# Fitting a minibinder to a mixed helical surface

The site posed a problem of mixed chemistry: its helices displayed hydrophobic side chains, which favor burial, beside charged ones, which need water or a polar partner. It belonged to a carboxymuconolactone decarboxylase-like domain-containing protein from Pseudomonadota.

Target sequence: MTQTRDAIDQAAGLTHQGAVWHHRQYRPEFVSGAAACRQAVLHPDIDLGLSAQLRAAVARRIALTGGNIALRDAYATPDDADLQAFSDGRPCDDPALHVLAGHVDMIANDPKAASSAHLQRLQDAGYSTAQIVALSELCAYVCFQIRLAHGLALLEDLS

Starting 93-residue minibinder: SVEFDNKPSPLLLPVFGGEIAPLDELAKKHEGNPKAKKEDDEIFEDEFYDMAFVYFAAGVKKANANGEDKTIQELFDEAKKKAEEELEELRKR

Predicted complex (target, then binder):
Amino acid sequence: MTQTRDAIDQAAGLTHQGAVWHHRQYRPEFVSGAAACRQAVLHPDIDLGLSAQLRAAVARRIALTGGNIALRDAYATPDDADLQAFSDGRPCDDPALHVLAGHVDMIANDPKAASSAHLQRLQDAGYSTAQIVALSELCAYVCFQIRLAHGLALLEDLS
Amino acid sequence: SVEFDNKPSPLLLPVFGGEIAPLDELAKKHEGNPKAKKEDDEIFEDEFYDMAFVYFAAGVKKANANGEDKTIQELFDEAKKKAEEELEELRKR
């Protein structure tokens, strides 16, 4: 196998070819579907003005907040200084990034608090409806990845 | 006009159809392990609130495709209410 190791297998600490690892392979349509989801949220054919580096920075910020270093490291490090600050969980001077950072942190730490007022703040900062939808899908995907890695790690402990 | 590719949200099938199974196993562990219950309750609840964003994204795409006259605020409020109802139904079991 010449493929890069699955970031979820690494983040969950799965024993290669162990029982939990084999459980994931038993349903290949879900594994391939998750890979398609990753491509769609990080590298869509039409980026809607949300660059691949911004999308990666969002994903890294969420993974950092969740405390999963292996998953964070699976997302590309941005080249731009403002996006590096964003991806490291640091404050951003750019007004649109500042508002986005607060929104992303809210989702990562307390998604229950999310409200229509939070969407209004994104609109006021200049994000379009299409951008807000794409960001919502990206954030939900990354939060799912963190929970999946956590659940797989717990299953590994039980096996 | 908004440039959706009109594909279903990529999260609806693989996220909730298969790779969620470890979260179901976490729920079983939660029921059988009092120490894990506190942390697992918070993770479990967060899953449903993350679902609100998935329902929101799908709802906006559907409303856009159908030419519906709802704001994204209205669509998010509907999506969050749906997620909260699902969480409440699960907790009654």

All structures and binding effects were computed rather than measured, with a model scoring each interface. Each step made one or more swaps in the binder and was compared with the baseline, the best design so far.

## 1. F53L

With F53L, predicted affinity fell sharply. In the binder's second helix, phenylalanine had rested against target I107, A114 and S136. Leucine traded A114 for A140, and contacts shifted near the binder's N-terminus. The smaller side chain may have fitted this baseline poorly.

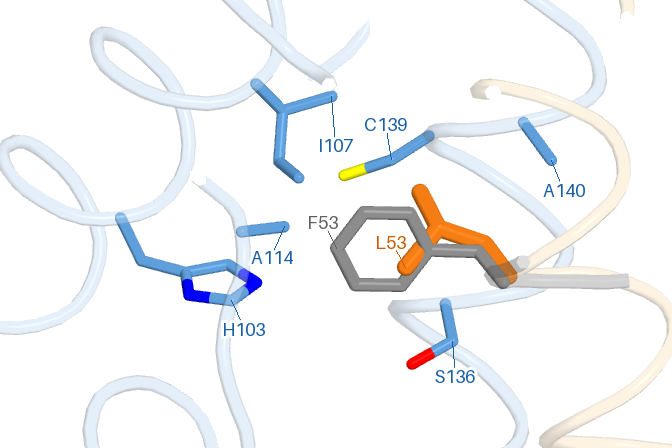
F53L near target I107, A114, S136 and A140, with the old side chain gray, the new one orange and target residues blue. Each close-up shows one of several predicted models, with close polar atoms joined by dashes; the text counts only contacts that most of the models share.

## 2. V54L

V54L left the score about level and was not kept. The longer side chain turned a glancing contact between helix 2 and target A140 into real packing, while helix 1 both gained and lost contacts.

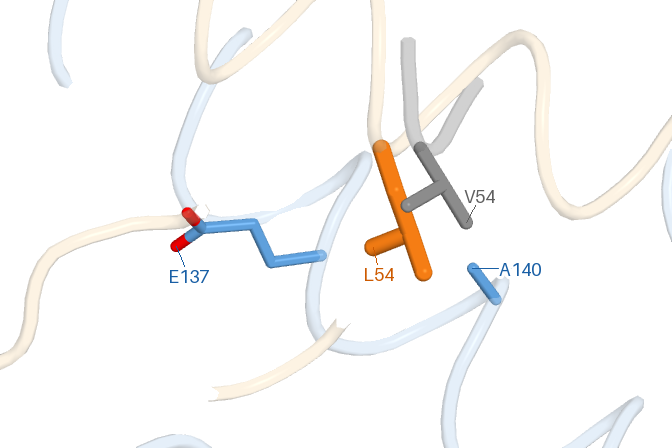
V54L beside target E137 and A140.

## 3. F56Q

The F56Q variant was far less likely to bind, by the model. From helix 2, phenylalanine had covered target L119, I132, V133 and S136. With glutamine, the binder could not be placed reliably, suggesting that a polar amide was a poor match for this largely hydrophobic patch.

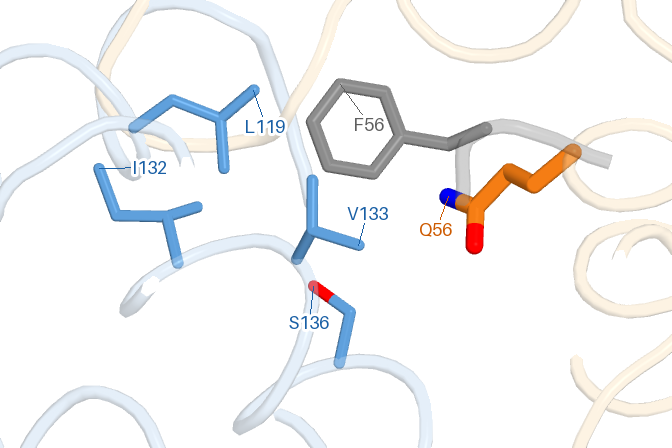
F56Q overlaid on the earlier pose, with target L119, I132, V133 and S136.

## 4. K80V

K80V was expected to hurt considerably. The helix 3 lysine had hydrogen-bonded to the target backbone at K112 and A114. Valine has no side-chain donor and made no lasting contact, so this baseline may have depended on those bonds.

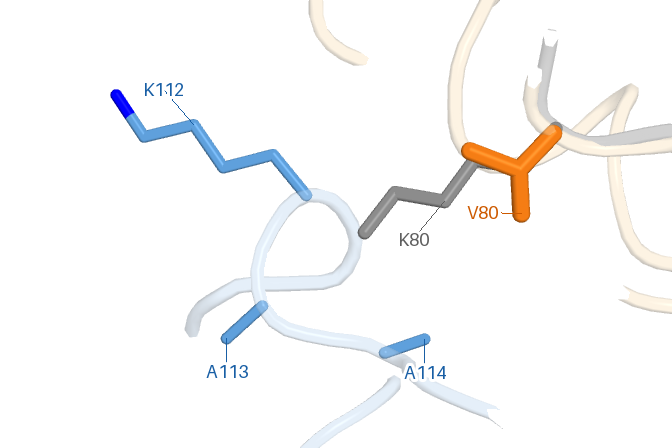
K80V near target K112, A113 and A114.

## 5. D40F

Predicted affinity rose with D40F, which became the baseline. The aspartate in helix 2 had lacked a consistent partner, whereas phenylalanine lay against target G151, L154, L155 and L158. Covering this leucine-rich surface probably supplied the gain, with the glycine leaving room for a ring.

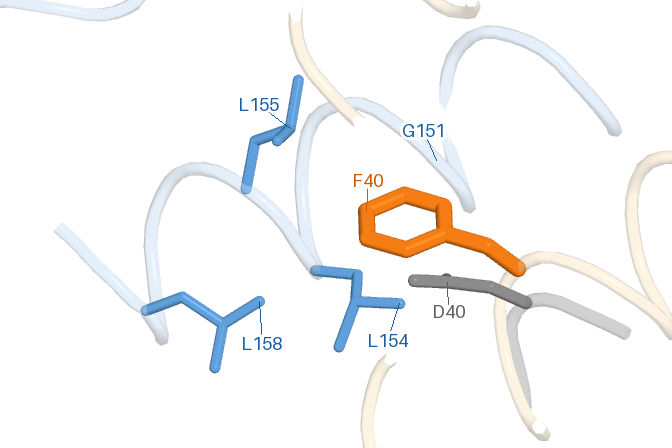
D40F with target G151, L154, L155 and L158, the old binder overlaid on the new pose.

## 6. L13N

L13N made little difference to the score, and the baseline stood. This helix 1 leucine had only grazed target G33 and C37, so there was apparently little to lose when asparagine made no stable contact.

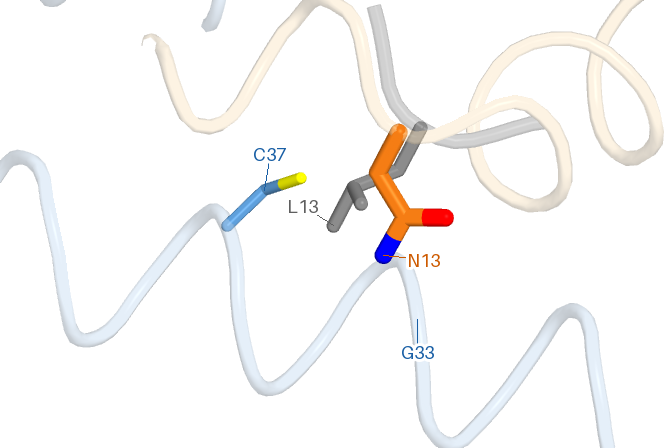
L13N near target G33 and C37.

## 7. Q73N

Q73N proved superior by the score and was carried forward. The shorter amide in helix 3 still touched target S116 but gave up hydrogen bonds to Q120 and Q123. That loss did not explain the gain, though new packing elsewhere, including binder P8 against target A40, may have contributed.

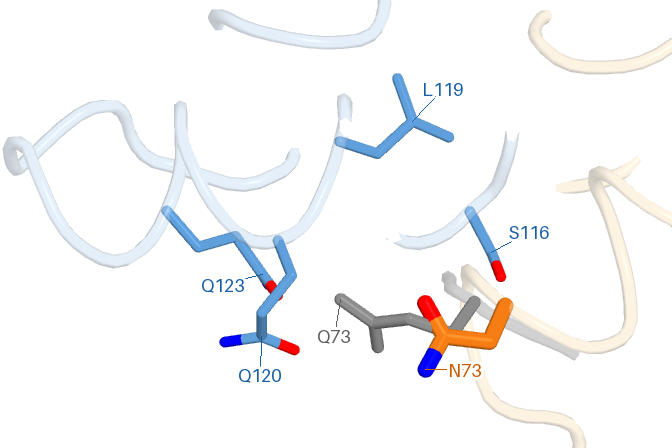
Q73N with target S116, Q120 and Q123.

## 8. F16W + L26I + D46Y

Together, F16W + L26I + D46Y were expected to reduce affinity. In helix 1, tryptophan lost the phenylalanine's contacts with target A140, Y141 and F144, while isoleucine kept the leucine's partners. In helix 2, tyrosine exchanged a salt bridge with target R147 for a hydrogen bond to the backbone of target N109. Either loss could have mattered, but no swap was tested alone.

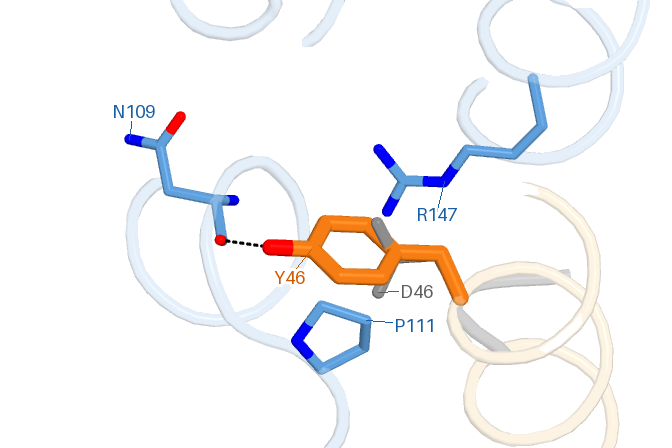
D46Y with target N109, P111 and R147.

## 9. A57R

A57R came out far inferior by the score. The helix 2 alanine had sat against target E137; arginine added a salt bridge to it and reached V133. Binder P8, however, lost its contacts with target A40, V41 and E137. The bulky side chain may have displaced the start of helix 1.

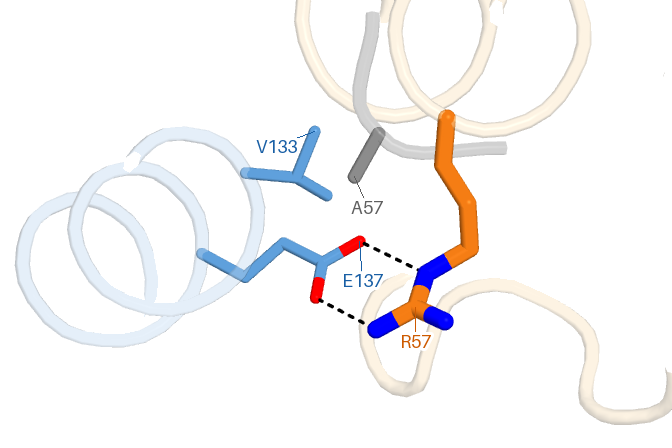
A57R beside target V133 and E137.

## 10. D50I

Predicted affinity held steady with D50I, which was set aside. The helix 2 aspartate had touched target C143 and formed a salt bridge with R147. Isoleucine contacted both, plus target P111, A140 and F144, so broader packing plausibly offset the lost charge pair.

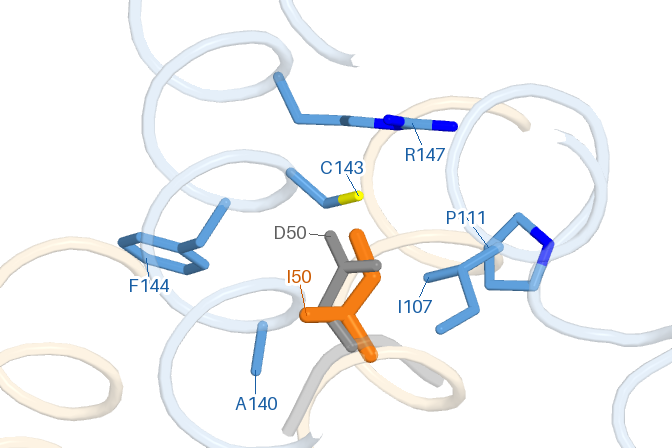
D50I among target P111, A140, C143, F144 and R147.

## 11. K80I

K80I was expected neither to help nor to hurt, and lysine stayed. Like valine earlier, isoleucine lost the hydrogen bonds to the backbone of target K112 and A114. Their loss alone therefore could not explain valine's large penalty; the different side chain or the changed baseline may have mattered.

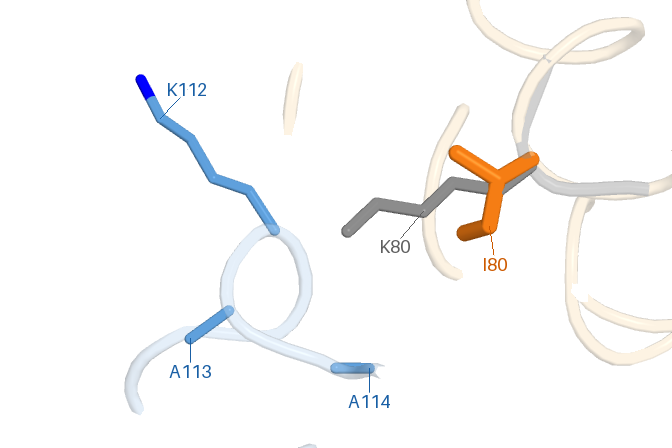
K80I near target K112, A113 and A114.

## 12. A36Y

By the model, A36Y made binding less likely. Tyrosine kept the helix 2 alanine's contact with target L158, reached L154 and hydrogen-bonded to D157. Meanwhile, binder P8 lost packing and binder S9 lost its backbone hydrogen bond to target E137. Those distant losses perhaps outweighed the local gains.

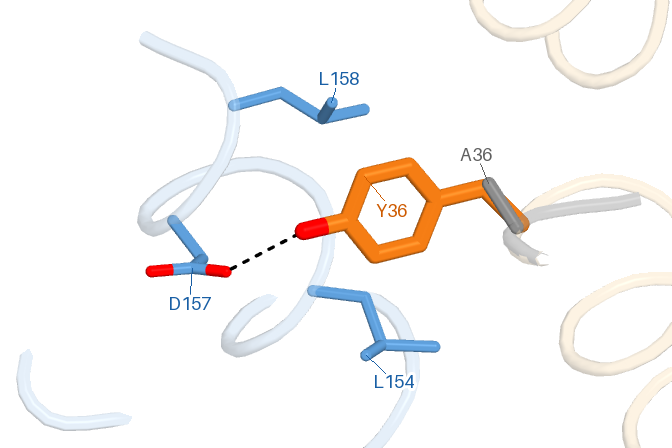
A36Y with target L154, D157 and L158.

## 13. P22L + E47L + F53L

P22L + E47L + F53L was expected to enhance affinity, and all three swaps entered the baseline. In helix 1, proline had only brushed target H23 and R27, whereas leucine packed against R24, R27 and F30, and binder E25 gained a salt bridge to target R27. Binder L47 kept the glutamate's contacts with target F144 and R147, and binder L53 again traded target A114 for A140. Since F53L alone had scored so poorly, its companions or the newer baseline may have compensated, but no single swap could be credited.

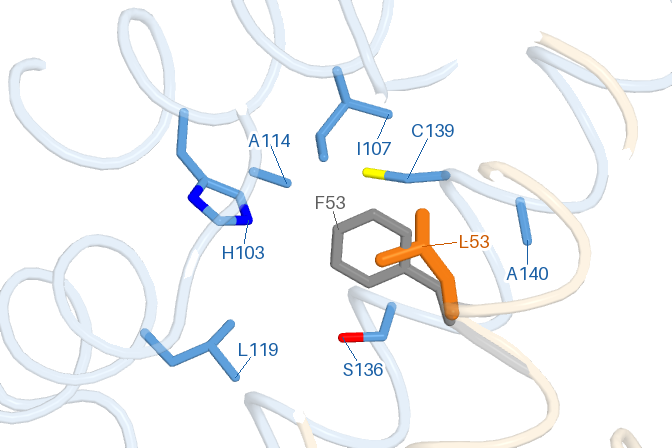
F53L among target I107, A114, S136 and A140.

## 14. F16L + I20T + L47M

The score scarcely moved with F16L + I20T + L47M, so the baseline remained. In helix 1, leucine kept target F144 but lost A140 and Y141, and threonine loosened the isoleucine's contact with F144. In helix 2, methionine added target L148, possibly balancing those losses.

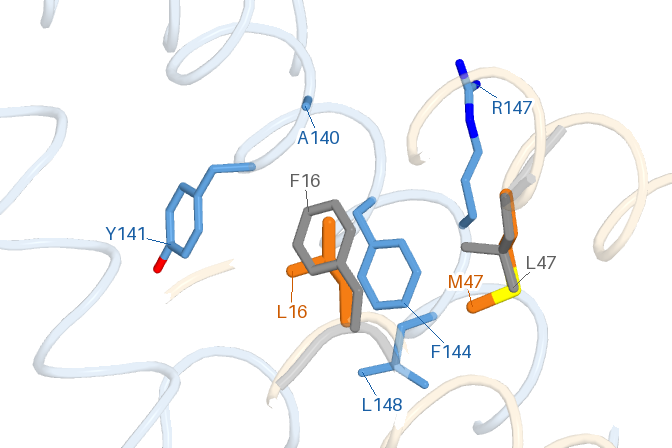
L47M and F16L with target A140, Y141, F144, R147 and L148.

## 15. V60M

V60M left predicted affinity essentially unchanged and was not adopted. Both side chains reached target V133 from helix 2, and methionine's extra length found no new partner.

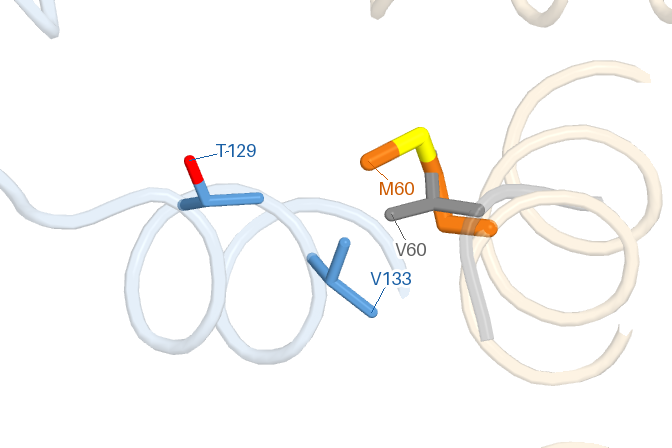
V60M near target T129 and V133.

## The best design and what the target favored

The best design carried P22L + D40F + E47L + F53L + Q73N. It was far superior to the start by the score, and its interface was predicted with confidence.

Final sequence: SVEFDNKPSPLLLPVFGGEIALLDELAKKHEGNPKAKKEFDEIFEDLFYDMALVYFAAGVKKANANGEDKTINELFDEAKKKAEEELEELRKR

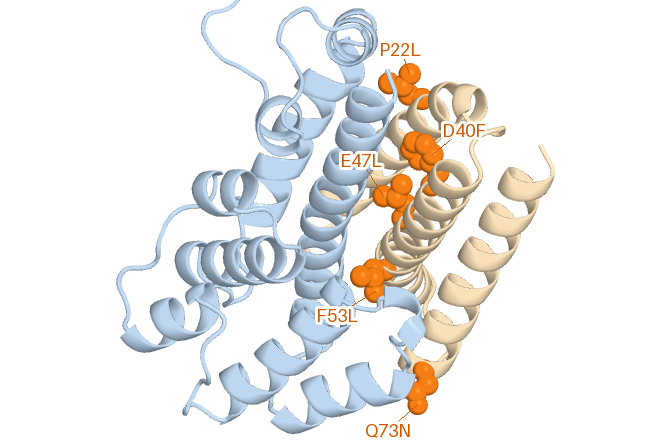
The final complex, with the target pale blue, the binder pale orange and side chains that differ from the start as orange spheres.

The predictions favored hydrophobic coverage of the target's helices, most clearly with binder F40 on the leucines around target G151 and binder F56 on target L119 and I132. Binder leucines at 22, 47 and 53 were favored as a set, as was the shorter amide at 73. Binder F16 and F76 supplied further aromatic packing, though neither was tested alone.

Charged partners accompanied this packing: binder E19 and E25 met target R24 and R27, binder D46 and D50 met target R147, and binder K61 met target E137. Binder position 50 also tolerated isoleucine, while lysine remained the safer choice at 80.

In the binder, the predictions argued against polar glutamine at 56, against F53L alone in the starting design, and against bulky replacements for the alanines at 36 and 57, where added local contacts came with losses elsewhere.